# Mutating a minibinder against a tail assembly chaperone

Target, a tail assembly chaperone: MRGQINLSLSDGKVIPLRFCTWSLKRFCKLQGIGPTQIGDALSGEDALDAIINLVRSAAEYPFYKEGKMPDFKEVDVCDWIDDMGGISSDKFKDIMAALSDSMNSGIEQPQTTSTEDGEVKKN

Starting binder: MRRKLSEEVGKLVRKFMAEAFKEMVKNFKKNADKVTEEDYEKMKKNILTWYLIFGGDPEFKELFKEFFKVVRELERKLREREG

Co-folded model of the target and the binder:
């Protein structure tokens, strides 16, 4: 599933994250921006707050899909980022990879039938 | 300092996303002769998504120029295969 990644915390808790149209829309609402501003927010002066809201929106998706309210707060998201080792950690790199994969929707990923050399079977 | 930390986060995120974009472009270039019409249409949709999100970023403007060149080359090769 594109844009899906599970964040495993040091205490064994698993936080499912889903990057998709819904989570990007939610992110824009939390950040107070429009879709054309997403890149500037993530790469600009407000990137720390933007990253927190991006992870938050991806974590909220499973709850909203089931018609439930999220059971966590923004500060919990900050704790998750700290637990994974912060933004320079390998786990954070994996989260960013999941985001980029969600932006490549329609391009086959390695876990499907091989589509020639343009669709690599890794990941 | 919170602003300085946020700026460093932004640089790191830009680096990760630019590298992901470059890898996508590189893979399409490497496999241009094998790209199907369906793959080409998917690629066009993906460029619109990346452009919507990052189209105003100066570093990405250069990457989009390269990607547009790849798209044109793929289209040309598809037409050559069709006659």
């Amino acid at each position: 599933m594109r844009g899906q990644i599970n964040l495993s915390l040091s205490d064994g808790k698993v936080i499912p994250l889903r990057f998709c149209t819904w989570s990007l829309k939610r992110f824009c609402k939390l950040q107070g921006i429009g879709p054309t501003q997403i890149g500037d927010a993530l790469s600009g002066e407000d990137a720390l707050d933007a990253i927190i809201n991006l992870v938050r929106s991806a974590a909220e998706y499973p709850f909203y899909k089931e018609g439930k309210m999220p059971d966590f707060k923004e500060v919990d998201v900050c704790d998750w980022i700290d637990d994974m080792g912060g933004i320079s950690s390998d786990k954070f790199k994996d989260i960013m990879a999941a985001l980029s994969d969600s932006m490549n929707s329609g391009i086959e990923q390695p876990q499907t039938t091989s589509t020639e050399d343009g669709e690599v079977k890794k990941n | 300092m919170r602003r300085k930390l946020s700026e460093e986060v932004g640089k790191l995120v830009r680096k990760f996303m630019a590298e992901a974009f470059k890898e996508m472009v590189k893979n399409f270039k490497k496999n241009a002769d094998k790209v199907t019409e369906e793959d080409y249409e998917k690629m066009k949709k993906n460029i619109l998504t990346w452009y919507l999100i990052f189209g105003g970023d100066p570093e990405f403007k250069e990457l989009f120029k390269e990607f547009f060149k790849v798209v044109r080359e793929l289209e040309r090769k598809l037409r050559e295969r069709e006659g």

All structures and binding effects here were computed, and none was measured.

## D57V

The D57V mutant's predicted grip on the target tightened greatly. The starting binder had no reliable docking position, whereas the mutant settled with loop residue V57 against target G39. Glycine leaves backbone exposed, which probably suited a small hydrophobic neighbor better than a charged one. This mutant became the incumbent.

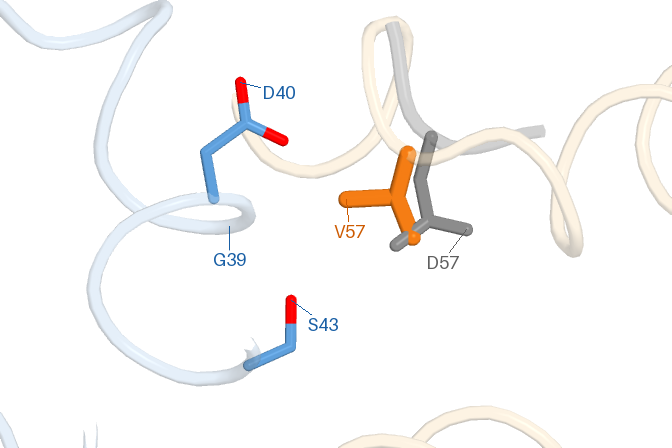
D57V near target G39, D40 and S43, with the old side chain gray, the new one orange and target residues blue. Here and below, any dashes link polar atoms that lie close in one sampled model; the text goes by what most predictions agree on, which may be fewer bonds.

## R14I, F16H, T49I, V57N

This binder was a weaker predicted hit than the incumbent. I14 could not make the arginine's hydrogen bond to the target S43 backbone, H16 lost target F92, and N57 only grazed target G39. I49 still met target M103. Any of the losses could have mattered.

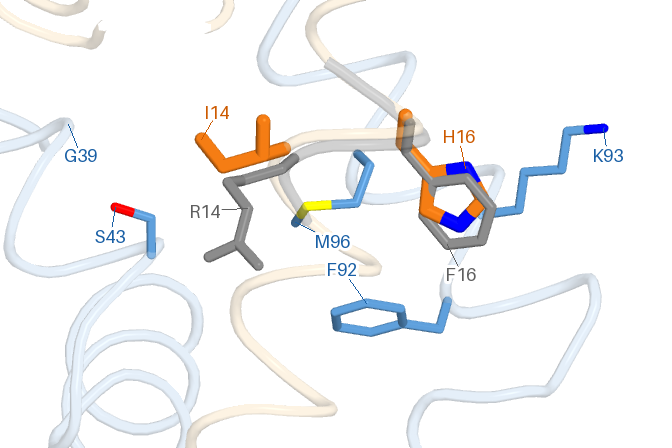
F16H and R14I with target S43, F92, K93 and M96.

## G10D, F16L, N31S, I53V

With these mutations, predicted binding weakened sharply, and no credible complex remained. Binder G10 had lain close to target L42, S43, G44 and A47, perhaps leaving little room for aspartate. Shrinking F16 and I53 also trimmed side chains that had covered target F92 and M96, and I38 and M103, respectively.

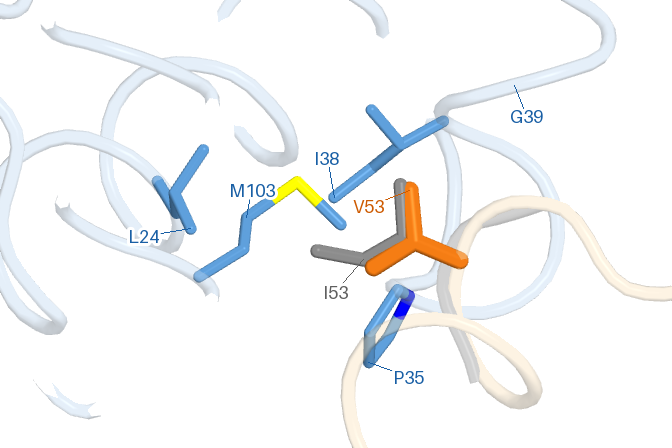
I53V with target I38, G39 and M103.

## G10R, E19D, K42A, N46R

The computed verdict was severe impairment, and the docking became unreliable. Binder N46 had touched target N104 and hydrogen-bonded to the S105 backbone, which a long arginine might not manage. G10 had again gained a charged side chain, though neither mutant isolated that change.

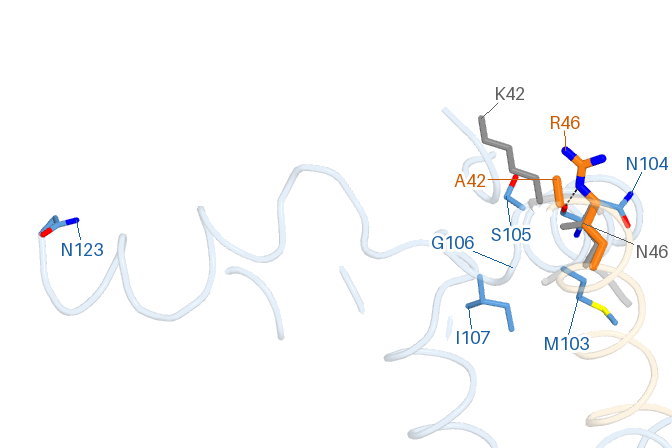
N46R and K42A with target N104, S105, G106 and I107.

## M24Q

When M24Q entered the incumbent, predicted binding weakened. The methionine in helix 1 had rested against target N104. Glutamine hydrogen-bonded to it instead, but binder N46 lost its bond to the target S105 backbone. The new polar contact apparently did not repay those losses.

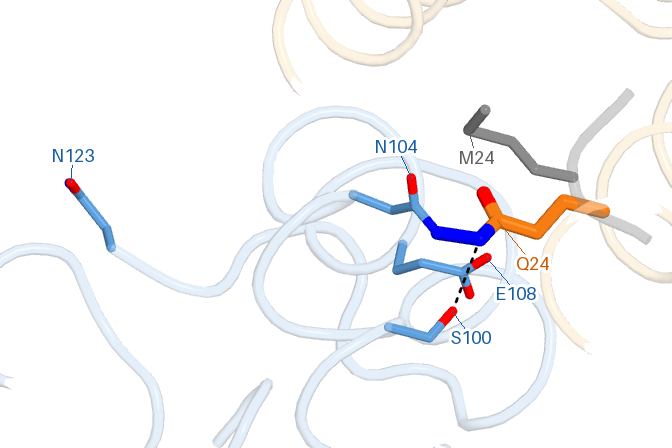
M24Q with target S100 and N104.

## V9L, M24S, D39R, V57N

This mutant's modelled grip loosened drastically, leaving no trustworthy placement. Binder V9 had nestled among target A47, L48, I51 and I87, where leucine may have fitted poorly. M24S and V57N also replaced nonpolar side chains that had met target N104 and G39.

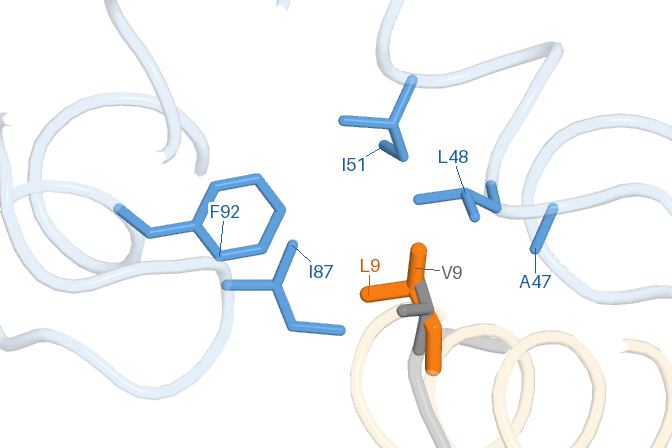
V9L with target A47, L48, I51 and I87.

## S6N, F16Y, K34R, L52M

This binder was a much stronger predicted hit and became the incumbent. N6 kept serine's hydrogen bonds to the backbone of target E45, A47 and L48 while adding contact with E45 and D46. Y16 preserved the aromatic contact with target F92, K93 and M96, and M52 sat more firmly on target P35. R34 made no lasting contact, while binder L12 reached target F92. Extending contacts without sacrificing existing ones probably helped, but no mutation could be credited alone.

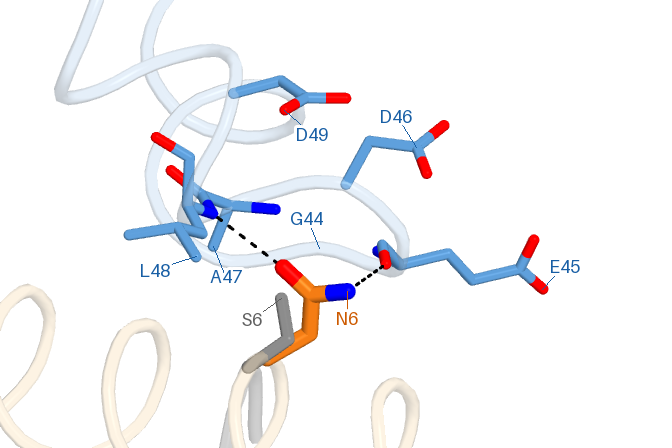
S6N with target E45, D46, A47 and L48.

## F28L

With F28L introduced, predicted binding weakened. Neither side chain at this helix 1 position touched the target consistently, so the contacts did not explain the result.

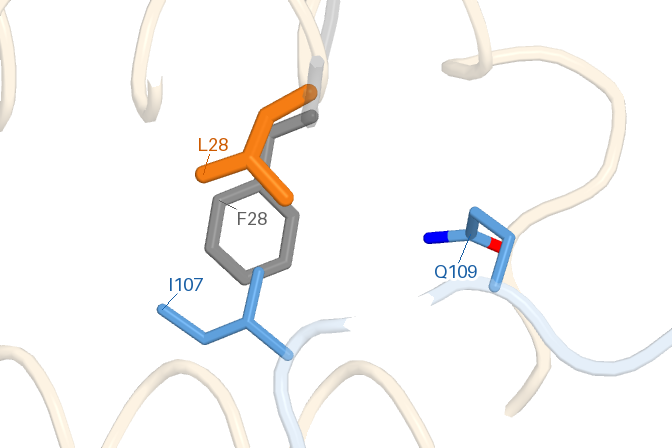
F28L with target I107 and Q109.

## E8R, F28L, K45V, F54L

The computed verdict was heavy impairment, with no dependable bound arrangement. Binder F54 had covered target G39 and M103, and leucine lacked its broad ring. E8 and K45 had only brushed the target, while F28L had already been unfavorable alone.

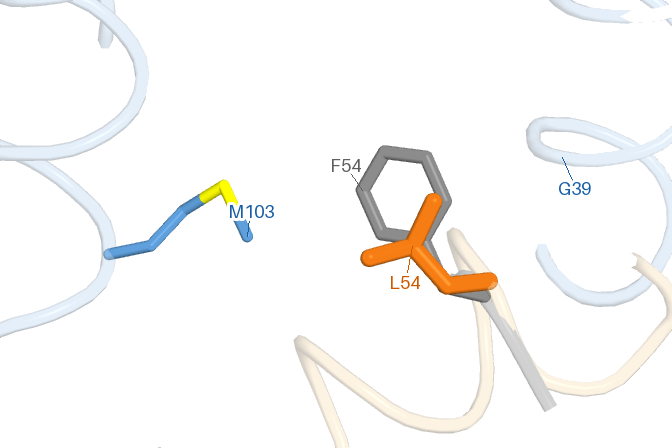
F54L with target G39 and M103.

## E8I, V9W, M17H, W50T

When these entered the incumbent, predicted binding fell steeply and the docking became uncertain. Tryptophan was probably too bulky for binder V9's site among target A47, L48 and I87. M17H put a polar ring where methionine had met target M96, L99 and S100. W50T removed an indole that had lain against target S100 and M103 and hydrogen-bonded to N104.

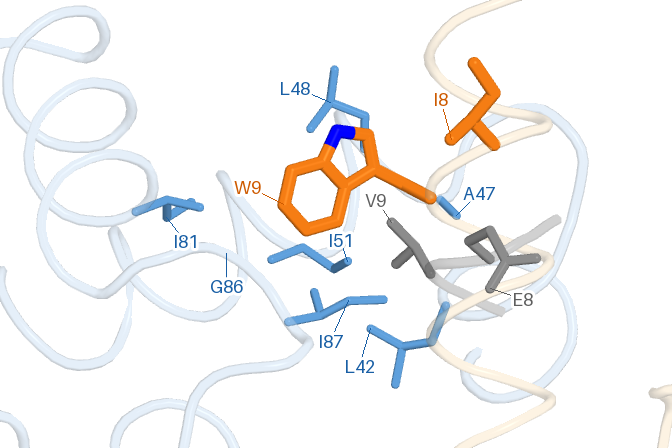
V9W and E8I with target A47, L48, I51 and I87.

## G56I

The G56I mutant's predicted grip neither tightened nor loosened appreciably, so the incumbent stayed. Isoleucine in the binder loop leaned on target D40, which glycine had only skimmed. A hydrocarbon beside a carboxylate presumably offered little.

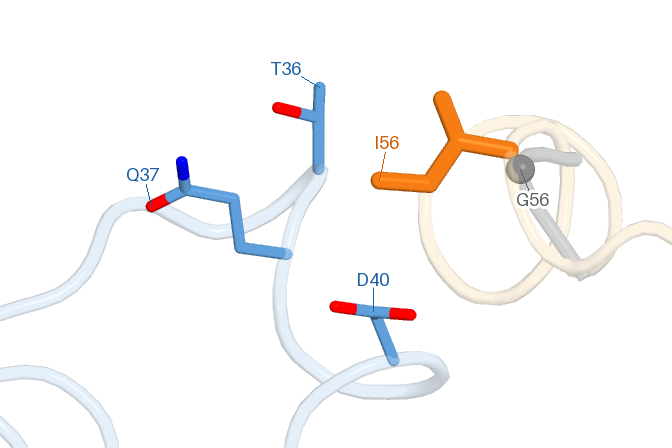
G56I with target T36, Q37 and D40.

## L12M, E38L, D39N, N46H

This binder was a far weaker predicted hit. H46 kept contact with target N104 but lost I107 and the asparagine's hydrogen bonds to S105. M12 lost target F92 and scarcely reached I87. Binder positions 38 and 39 stayed off the interface, making the other mutations likelier causes.

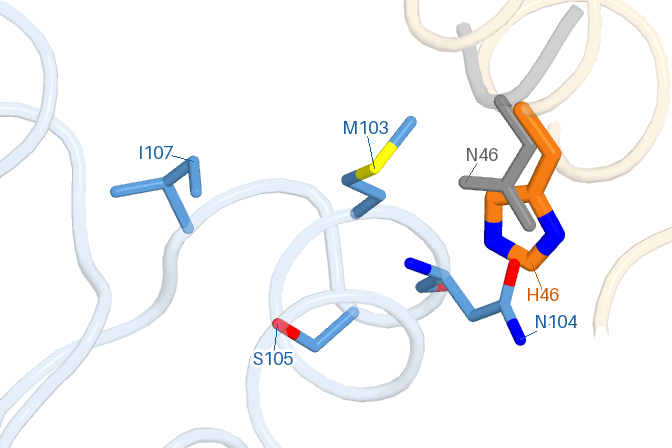
N46H with target N104, S105 and I107.

## R14K, A20G, F28Y, N46S

With these mutations, predicted binding improved greatly, giving a new incumbent. Y28 lay along target S105, G106 and I107 and hydrogen-bonded to S105 and the G106 backbone, where phenylalanine had made no stable contact. G20 formed a backbone hydrogen bond to target N104, and S46 gave up asparagine's contacts to bond with the target M103 backbone. Binder M24 and N27 also gained contacts with the target loop.

The smaller residues at 20 and 46 may have let that loop settle against the tyrosine, although the mutations were not separated. The gain came despite K14 losing the hydrogen bond to target S43.

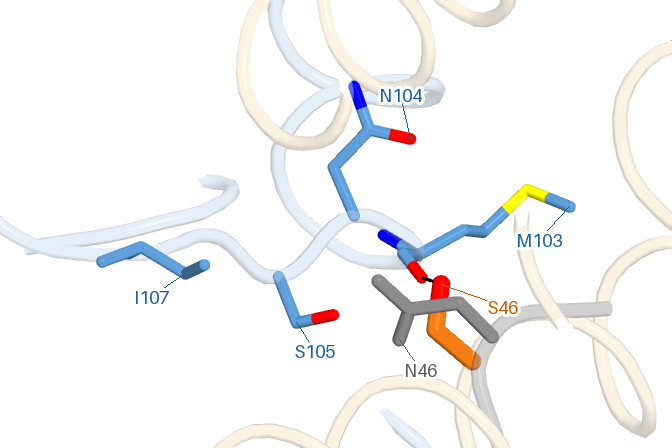
N46S with target M103, N104, S105 and I107.

## N31L

For N31L, the computed verdict was impairment. Both side chains touched target I107, but binder G20 lost its bond to target N104, and M24 and N27 lost target S105 and G106. Leucine apparently shifted the target loop, and new contacts from binder K42 and V57 did not compensate.

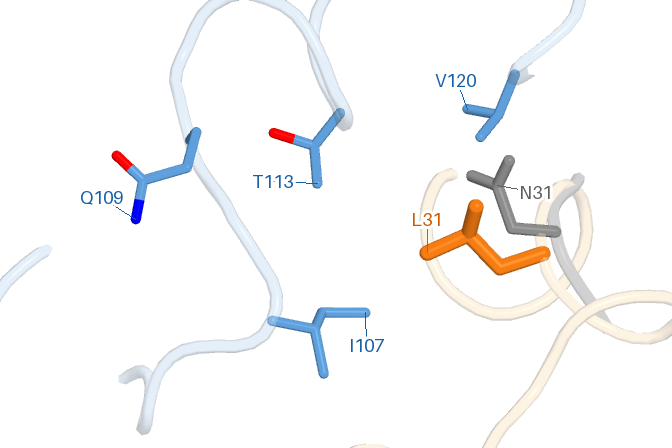
N31L with target I107 and Q109.

## G56S

When G56S entered the incumbent, predicted binding was essentially unchanged, and the mutation was not kept. Serine hydrogen-bonded to target D40, and binder L5 reached target I87. As with isoleucine here, engaging D40 brought no clear benefit, perhaps because water competes well for a carboxylate.

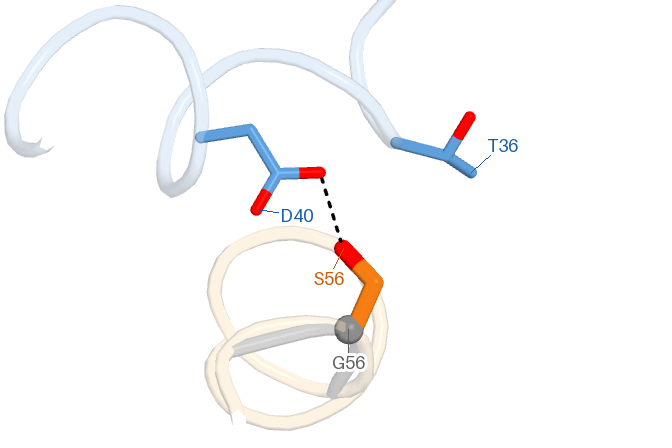
G56S with target T36 and D40.

## R2Q, M17F, R34A, V35H

This mutant's predicted grip loosened markedly. Q2 lost the salt bridge to target D46, A34 lost the bond to the target E108 backbone and contact with P110, and H35 left target I107. F17 reached target L42 and M103 but lost S100, while binder V13, G20 and M24 also lost contacts. The larger ring may have displaced its neighbors.

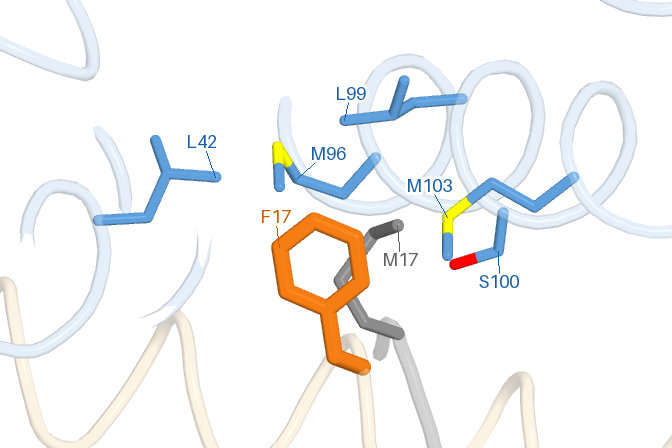
M17F with target L42, M96, L99, S100 and M103.

## N6Y, V9L, Y16E, M52N

This binder was a much weaker predicted hit. Y6 lost the asparagine's hydrogen bonds to the backbone of target E45, A47 and L48. E16 lost target F92, and N52 hardly reached P35 or T36. L9 added contacts with target I51 and F92, but touching more residues did not rescue the combination.

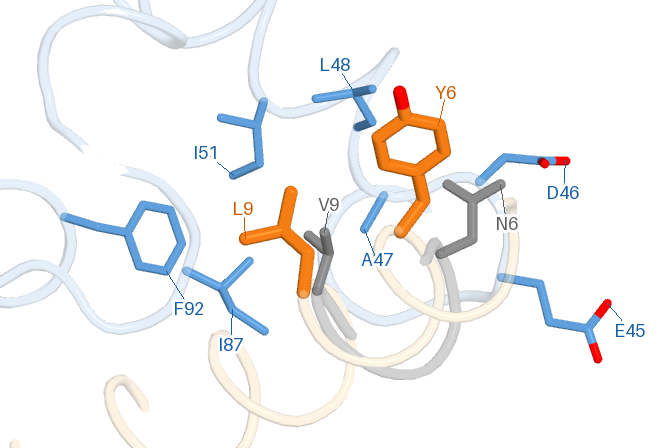
V9L and N6Y with target E45, A47, L48, I51 and F92.

## E8K, V9A, D39E, E75K

With these mutations, predicted binding stayed about the same, and the incumbent remained. K8 added a hydrogen bond to target S88, while A9 kept target I87 but lost A47 and L48. E39 still touched target I107, and K75 stayed off the interface. Binder L5 and S46 gained contacts as N27 and Y28 lost some, so the effects may have cancelled.

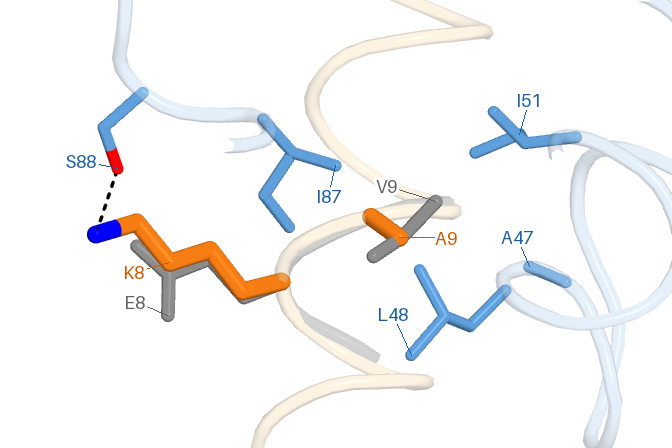
V9A and E8K with target A47, L48, I87 and S88.

## The final binder

The best design carried D57V, then S6N, F16Y, K34R and L52M, then R14K, A20G, F28Y and N46S. It had a confidently modelled interface and far better predicted binding than the start.

Final binder: MRRKLNEEVGKLVKKYMAEGFKEMVKNYKKNADRVTEEDYEKMKKSILTWYMIFGGVPEFKELFKEFFKVVRELERKLREREG

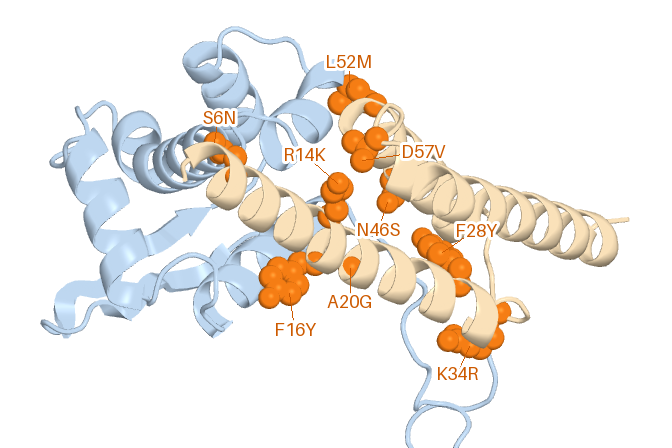
The final complex, with the target pale blue, the binder pale orange and mutated side chains as orange spheres.

## What the predictions favored

Along helix 1, the predictions favored hydrophobic V9, L12, V13 and M17, plus an aromatic at 16, against the target surface containing L48, I51, I87, F92 and M96. Binder N6 supplied hydrogen bonds to the target backbone, and R2 paired with target D46. Further along the binder, W50, I53 and F54 covered target M103, with nonpolar V57 against target G39.

The target stretch from M103 to P110 was best served by small residues at binder positions 20 and 46, methionine at 24, tyrosine at 28, asparagine at 27 and 31, and R34 and V35 in the binder loop.

The clearest mutations to avoid were M24Q, F28L and N31L, each unfavorable alone. Charged residues at 10, larger ones at 9, and smaller ones at 50, 53 or 54 were also suspect, though tested only in combinations. Extra contact from position 56 brought no predicted gain.